User: An aspartate in a loop of the YlxR domain-containing protein from Corynebacterium faces the CDR3 of a designed nanobody. What holds it there?

The target sequence is MNQMSDSAVSTADQSPASEEPIRTCIATKTRKPQSQLLRIVLDPSDRSTLVADPRRRAAGRGAWITPTLDALELALKRHAFQRALKVSTPVDAGHVRKYLEAITAPRPDR

The starting nanobody is QVQLVESGGGLVQAEGSLRLSCLVSGDLLSDNTMGWYRQAPGKQREFVARINSKGGTAYADSVRGRFTISKDNSKKTLYLQMGSLQPEDTAVYYCRLPGVDGYWGQGTQVTVSS

In silico complex, binder last:
Amino acid sequence: MNQMSDSAVSTADQSPASEEPIRTCIATKTRKPQSQLLRIVLDPSDRSTLVADPRRRAAGRGAWITPTLDALELALKRHAFQRALKVSTPVDAGHVRKYLEAITAPRPDR
Amino acid sequence: QVQLVESGGGLVQAEGSLRLSCLVSGDLLSDNTMGWYRQAPGKQREFVARINSKGGTAYADSVRGRFTISKDNSKKTLYLQMGSLQPEDTAVYYCRLPGVDGYWGQGTQVTVSS
Repeated sequence: MNQMSDSAVSTADQSPASEEPIRTCIATKTRKPQSQLLRIVLDPSDRSTLVADPRRRAAGRGAWITPTLDALELALKRHAFQRALKVSTPVDAGHVRKYLEAITAPRPDR
Repeated sequence: QVQLVESGGGLVQAEGSLRLSCLVSGDLLSDNTMGWYRQAPGKQREFVARINSKGGTAYADSVRGRFTISKDNSKKTLYLQMGSLQPEDTAVYYCRLPGVDGYWGQGTQVTVSS
């Protein structure tokens, strides 16, 4: 009995791609809306330091990961940041690790 | 609010030493990677040294063996001990908290006379 509203029901939810870009997590190779991923860039003044860009404000090349410590460590183990950010030197992930620890902390009552 | 305040610069003879300090607001020093950068007249800022929250360090090749980065979390102070200074080390030295925009101190002038 959704005939009078079938256009509102059947067609209203068909455009998820028009709402936000889809990105590939460099750690797991999974595709997700960018709101479910963390953008990571190189610090503009120290191109060996990874920095989290959760508000997506940094200019230039970025990499996208699932925002978990496991995804970070997998990306580091596979040198995925070097490939995605086009650098050949080792990278320092300490700043990103601290960010991820902060957003995955235990319940707020801690 | 982030505040970074450098001090300790000055005029020194070649082969001399200086220690720069950067006072860092809040718990930012203990929680973050921090670094020293420098800018000679007419040149872009360049990396000098970095210390991460776990105490690991890295240095530009031009200063390795002569400069030592360190920190004292209880004094909220980042240090750069500079030895065997040469005229090429003349620059304004900045401390920096990394980030998309990052944060810079005001800088402190180091001048090495020959």

Model: That aspartate, the target's Asp43, forms a salt bridge with binder Arg96 and a backbone hydrogen bond with binder Gly99. Nearby, the binder's framework residues Tyr37 and Trp104 rest on target Ser45. Numbering runs sequentially along each chain, without an antibody scheme. All structures and outcomes here are model predictions, plausible but untested by experiment.

User: The first round makes the binder swaps Asp31Thr + Gly56Glu + Gly99Ser. Asp31 in CDR1 pairs with target Lys98, Gly56 in CDR2 has no steady partner, and Gly99 bonds to target Asp43. What happens?

Model: Predicted affinity is lower, and the model cannot place the variant with confidence. Any of the swaps could be responsible. The starting design remains the current lead.

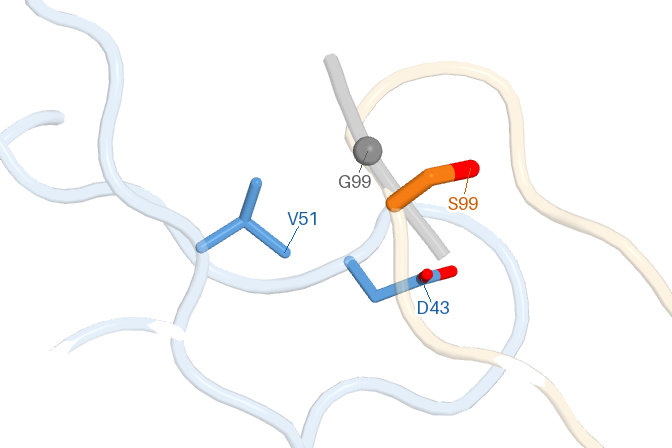
Gly99Ser near target Asp43 and Val51, with the old side chain gray, the new one orange and target residues blue. Only one of the repeated predictions is pictured each time, with dashes for its possible hydrogen bonds; only those that persist from model to model count as bonds in the text.

User: What about just Asp31Thr + Gly56Glu, at the Lys98 salt bridge and that free CDR2 position?

Model: Predicted affinity is about the same, so the lead stays. Thr31 lies against target Lys98 without the charge pair, and Glu56 finds no lasting partner. The salt bridge seems dispensable, which points to Gly99Ser as the earlier problem.

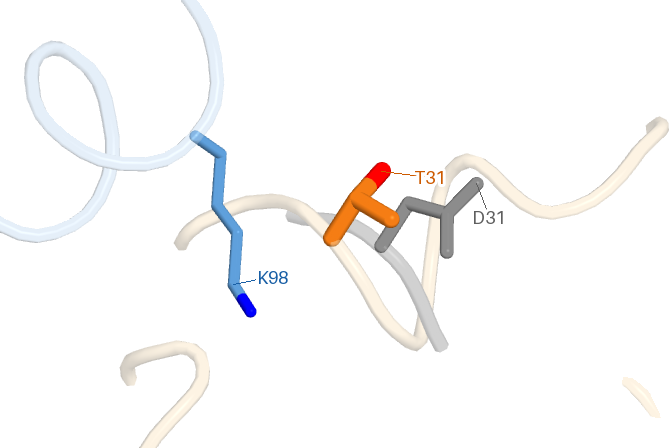
Asp31Thr beside target Lys98.

User: Next is Ser53Ala + Pro98Glu + Gly99Ser. Binder Ser53 has no regular contact. Pro98 sits on target Asp43 and Thr49, with a backbone bond to target His95, and Gly99 bonds to Asp43.

Model: This gives lower predicted affinity and no reliable pose. Glutamate might be repelled by Asp43, but Gly99Ser is also present, so the cause is unclear.

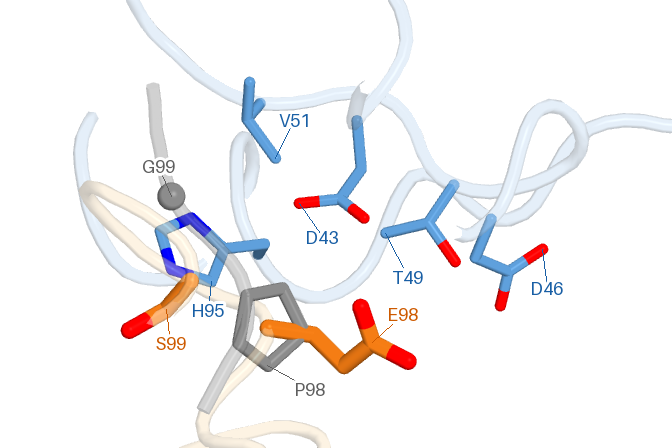
Pro98Glu + Gly99Ser overlaid on the earlier pose, with target Asp43, Asp46, Thr49, Val51 and His95.

User: And Leu28Ile + Gly99Glu? Leu28 in CDR1 holds no steady contact, while Gly99 has its Asp43 bond.

Model: Predicted affinity is lower again, with the placement uncertain. Glu99 would bring both bulk and negative charge toward target Asp43, though Leu28Ile cannot be excluded.

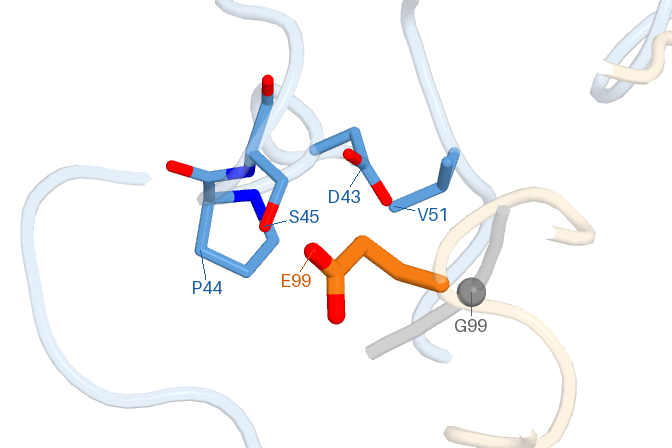
Gly99Glu on the earlier pose, near target Asp43, Pro44, Ser45 and Val51.

User: How does Lys54Tyr + Val100Ile fare? Lys54 in CDR2 lacks a steady partner, and Val100 in CDR3 leans on target Asp53 and Ala58.

Model: Predicted affinity is higher, and this becomes the current lead. Ile100 keeps valine's contacts and also reaches target Val51, while Tyr54 grazes target Arg97. Fuller hydrophobic packing may help, but the swaps share the credit.

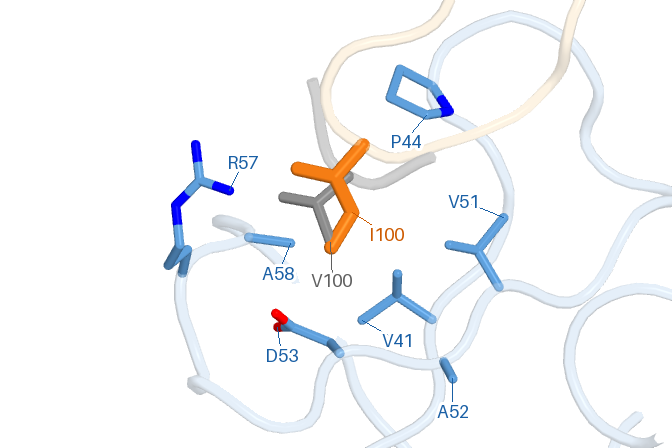
Val100Ile among target Val41, Val51, Asp53, Arg57 and Ala58.

User: From that lead, take Asn52Ile + Tyr54Asp + Pro98Tyr. Asn52 brushes target Asp92, Tyr54 brushes target Arg97, and Pro98 rests on target Thr49.

Model: Predicted affinity is much lower, and no convincing complex emerges. Tyrosine may be too large for position 98, although the CDR2 swaps could matter as much.

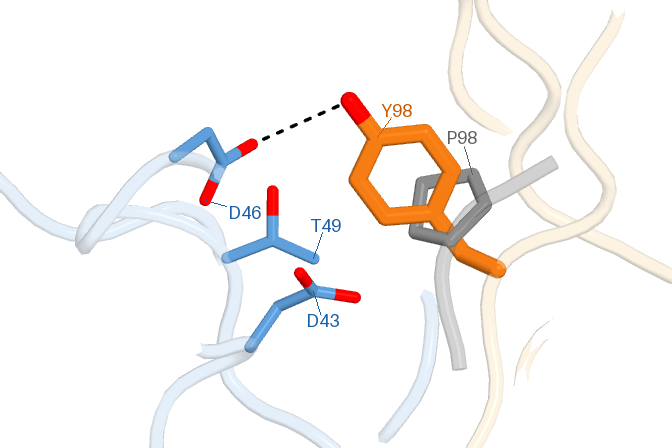
Pro98Tyr with target Asp43, Asp46 and Thr49.

User: What of Arg50His + Asp101Glu? Arg50 in CDR2 forms a salt bridge with target Asp46, and Asp101 in CDR3 just reaches target Arg57.

Model: The variant has far lower predicted affinity and no dependable pose. Histidine is shorter than arginine and mostly neutral, so it probably cannot sustain the bridge. The longer acid's effect is not separable.

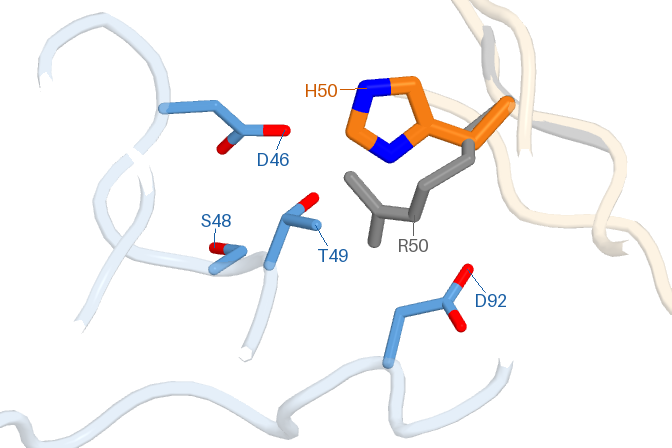
Arg50His superimposed on the earlier pose, with target Asp46, Ser48, Thr49 and Asp92.

User: Now Asp31Gln + Asn52Val + Asp101Tyr. The old residues lightly touch target Lys98, Asp92 and Arg57, respectively.

Model: Predicted affinity is far lower, with no settled binding position. Such faint contacts do not explain so large a loss, though removing acids opposite basic target residues may contribute.

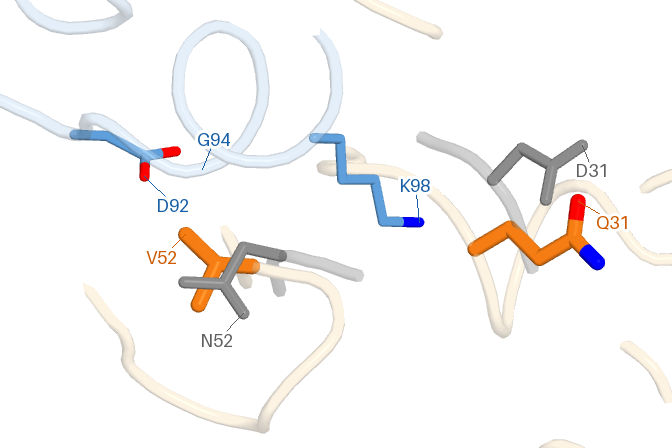
Asp31Gln + Asn52Val near target Asp92, Gly94 and Lys98.

User: What does Gly99Ser do alone, where the backbone bonds to target Asp43?

Model: It leaves predicted affinity much lower, and the model loses a trustworthy pose. Serine has the backbone atoms for that bond too, so the likely issue is room, or a loop conformation that only glycine adopts easily.

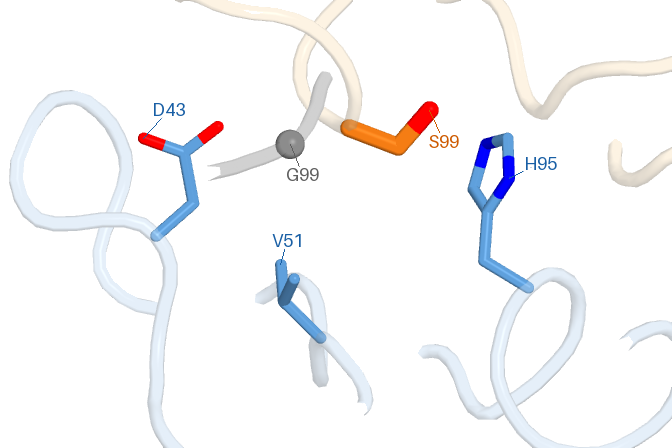
Gly99Ser beside target Asp43, Val51 and His95.

User: Consider Pro98Arg + Asp101Tyr. Pro98 lies on target Thr49, and Asp101 skims target Arg57.

Model: Predicted affinity comes out far lower, without a clear docking arrangement. Arginine might suit the nearby target aspartates in charge yet be too long to fit. Losing Asp101 is an equally possible cause.

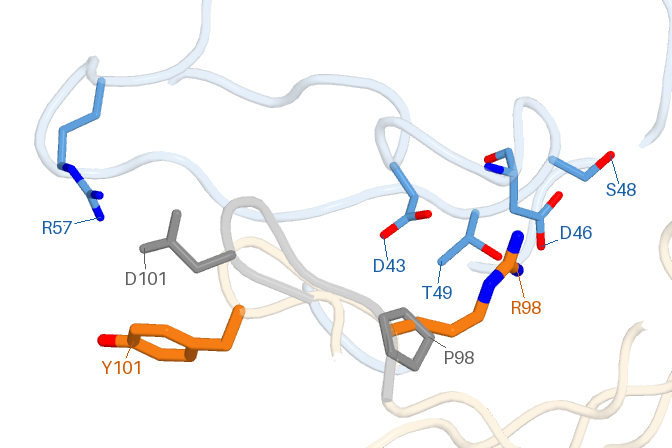
Pro98Arg + Asp101Tyr laid over the earlier pose, with target Asp43, Asp46, Ser48, Thr49 and Arg57.

User: And Pro98Ala by itself, at that same Thr49 contact?

Model: Predicted affinity is much higher, making this the current lead. Ala98 only grazes target Asp43, and the gains appear in CDR2. Binder Asn52 now hydrogen-bonds to target Asp92, while Tyr54 settles on target Gly94 and bonds to the backbone of target Lys98. Replacing the rigid ring with a small side chain probably lets the whole nanobody seat more closely.

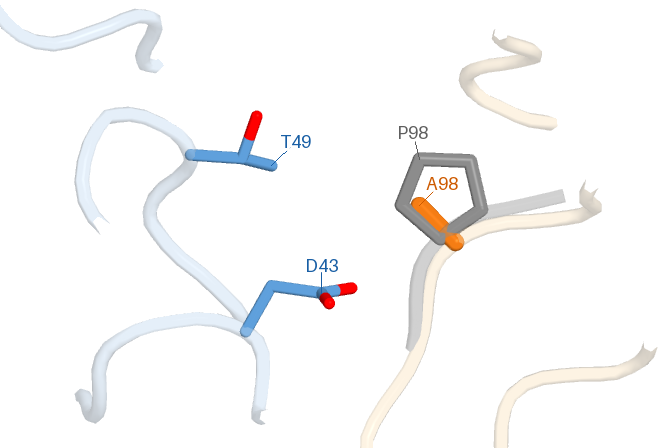
Pro98Ala next to target Asp43 and Thr49.

User: Then comes Arg50Asn + Gly99Met. In this lead Arg50 bridges target Asp46 and Asp92 and hydrogen-bonds to target Thr49. Gly99 still bonds to Asp43.

Model: Much lower predicted affinity follows, and the pose is unresolved. Asparagine lacks the charge and reach to join those acids, and methionine puts bulk where even serine is disfavored. Either could suffice.

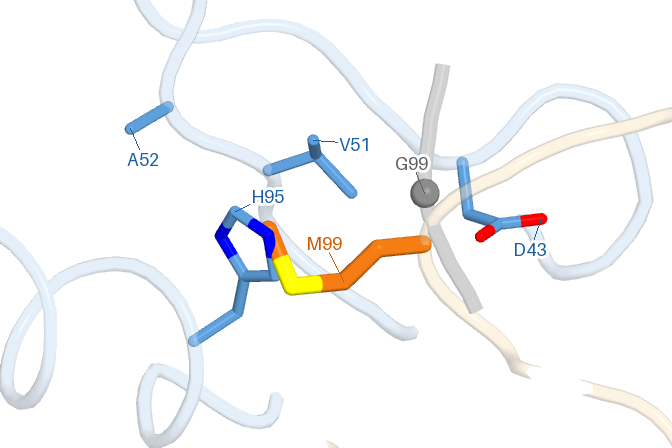
Gly99Met placed on the earlier pose, with target Asp43, Val51, Ala52 and His95.

User: What about Gly55Asp + Gly56Glu + Thr57Ile, a CDR2 stretch with no consistent target contact?

Model: Predicted affinity is higher, and all of these swaps carry forward into the current lead. Asp55 and Ile57 have no steady partners, and Glu56 sits near the like charge of target Asp92. Elsewhere, binder Tyr37 gains packing on target Asp46. The swapped residues' contacts do not explain the gain, which may come from a change in loop shape.

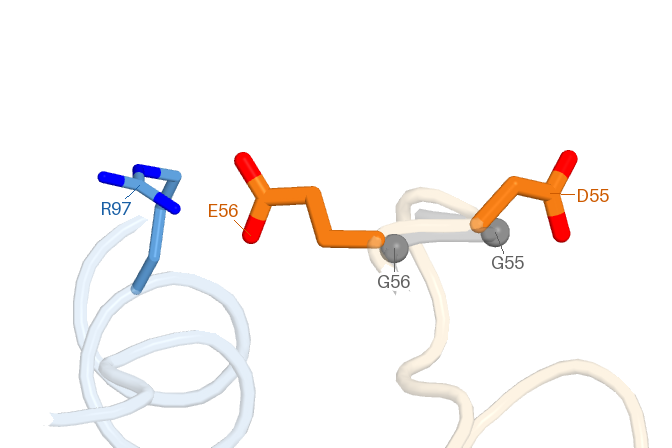
Gly55Asp + Gly56Glu with target Arg97.

User: How about Ile100Asp? The isoleucine nestles against target Val51, Asp53 and Ala58.

Model: Predicted affinity is far lower. Asp100 retains only Ala58. Binder Tyr37 loses its hydrogen bond to target Asp46, Arg50 its packing on target Asp92, and Asp101 its salt bridge to target Arg57, while Tyr37 and Arg96 gain contacts with target Ser45. An acid likely suits neither greasy Val51 nor acidic Asp53, and shifts the interface.

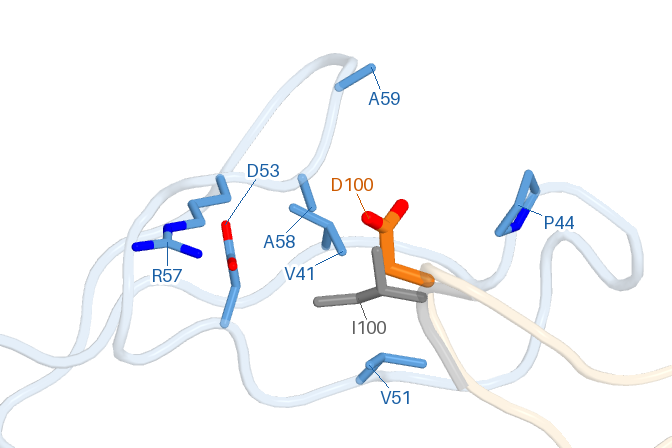
Ile100Asp among target Val41, Val51, Asp53, Arg57 and Ala58.

User: Tyr54Lys restores the starting residue. Here Tyr54 lies along the target helix at Gly94, Arg97, Lys98 and Glu101, hydrogen-bonding to the Lys98 backbone and to Glu101.

Model: The reversal makes predicted affinity much lower. Lys54 merely brushes Arg97. Binder Arg50 gains a bond to target Ser48, but Tyr37 loses its packing on target Asp46. A flexible, positive chain presumably cannot replace a flat ring beside the helix's basic residues.

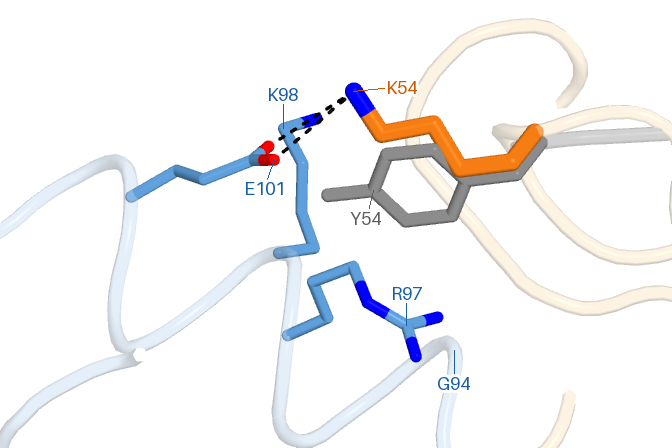
Tyr54Lys against target Gly94, Arg97, Lys98 and Glu101.

User: What does Gly99Arg do at the backbone bond to target Asp43?

Model: Far lower predicted affinity results. The bond disappears, Arg99 makes only glancing contact with target Val51 and His95, and binder Asp101 loses its bridge to target Arg57. Tyr37 picks up target Ser45. Even a complementary charge seems unable to offset adding a side chain here.

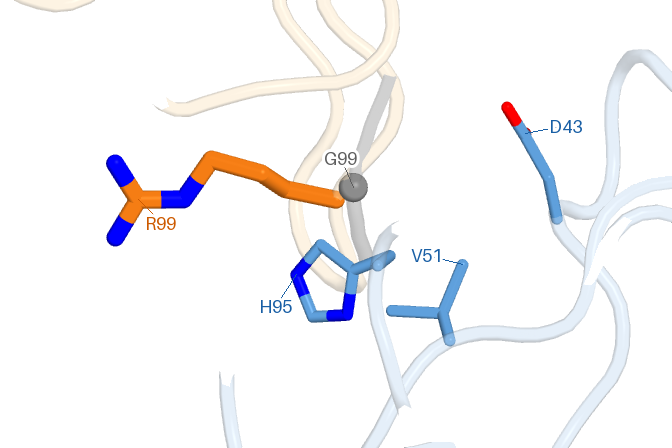
Gly99Arg near target Asp43, Val51 and His95.

User: And Tyr54Trp, where tyrosine both covers the target helix and hydrogen-bonds to it?

Model: Predicted affinity is much lower. Trp54 covers the same target residues but makes neither the Lys98 backbone bond nor the Glu101 bond. Binder Arg50 adds a bond to target Ser48. Aromatic packing alone appears insufficient, suggesting that tyrosine's hydroxyl matters.

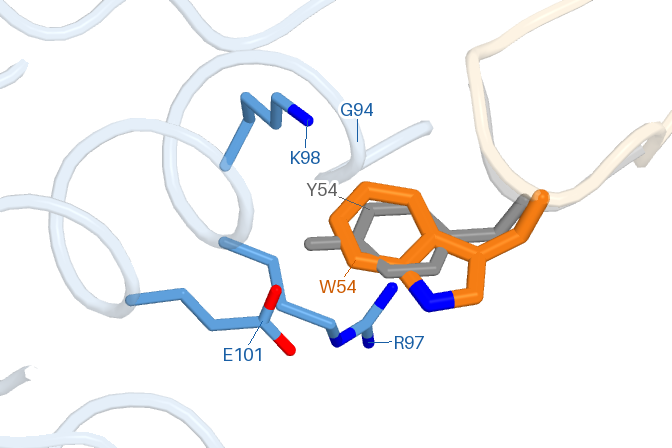
Tyr54Trp along target Gly94, Arg97, Lys98 and Glu101.

User: Take Tyr54Phe + Arg96Phe. Tyr54 has those helix contacts, and Arg96 pairs with target Asp43 while resting on target Ser45.

Model: For this pair, predicted affinity is far lower and the pose is in doubt. The swaps remove a hydroxyl and a positive charge together, so neither loss can be singled out.

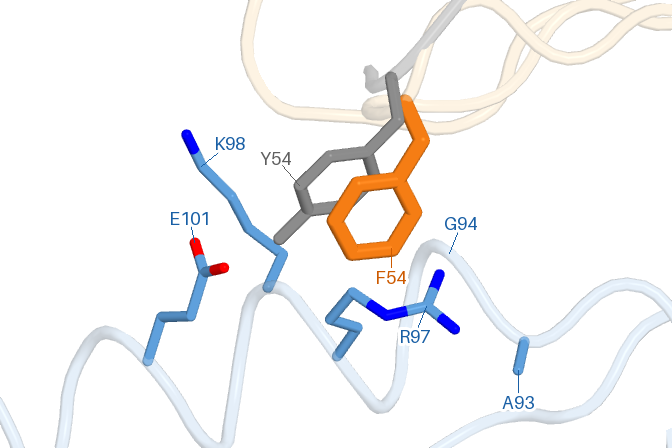
Tyr54Phe overlaid on the earlier pose, with target Ala93, Gly94, Arg97, Lys98 and Glu101.

User: What about Asn52Ile + Arg96Gln + Gly99Asn? Asn52 bonds to target Asp92 and touches target Gly94, while Arg96 and Gly99 both hold target Asp43.

Model: Predicted affinity is again much lower, with no credible placement. Isoleucine cannot make asparagine's side-chain bond, glutamine cannot form a salt bridge, and position 99 gains bulk. Each may contribute.

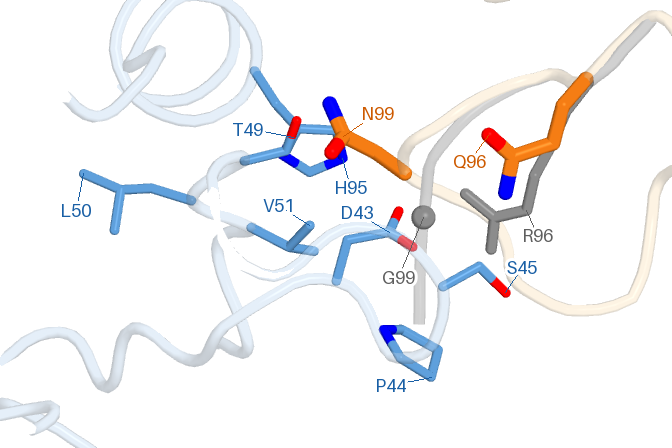
Arg96Gln + Gly99Asn on the earlier pose, with target Asp43, Pro44, Ser45, Thr49, Val51 and His95.

User: Which design is best overall, and what does this target want?

Model: The best carries Lys54Tyr + Gly55Asp + Gly56Glu + Thr57Ile + Pro98Ala + Val100Ile. Its predicted affinity is far higher than the starting design's, and its interface is modelled with confidence.

Its sequence is QVQLVESGGGLVQAEGSLRLSCLVSGDLLSDNTMGWYRQAPGKQREFVARINSYDEIAYADSVRGRFTISKDNSKKTLYLQMGSLQPEDTAVYYCRLAGIDGYWGQGTQVTVSS

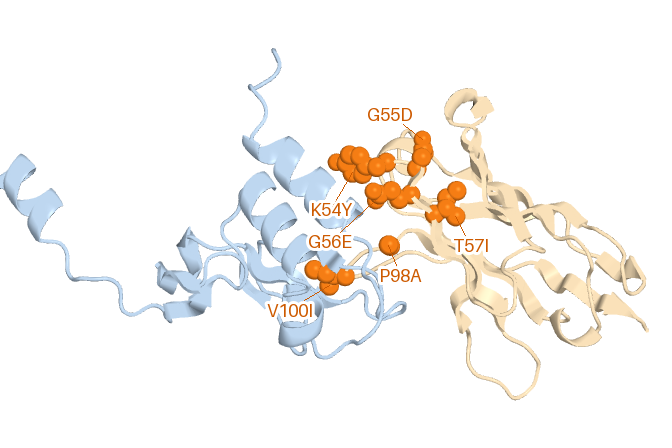
The final complex, with the target pale blue, the binder pale orange and side chains that differ from the start as orange spheres.

The predictions favor a compact CDR3: glycine at binder position 99 against target Asp43, small alanine at 98, and hydrophobic isoleucine at 100 against target Val51 and Ala58. On the target helix they favor tyrosine at binder position 54, supplying both a ring and hydrogen bonds.

They also favor keeping the charged and polar partners: binder Arg96 for target Asp43, Arg50 for target Asp46 and Asp92, Asn52 for target Asp92, and Asp101 for target Arg57. That evidence is weaker, because these residues change only alongside others. Binder Tyr37 and Trp104 support the target loop at Asp46 and Ser45 but are never varied, while binder position 31 appears to tolerate threonine.

The predictions argue against a side chain at binder position 99, an acid at 100, lysine or tryptophan at 54 and, less certainly, bulky or charged residues at 98.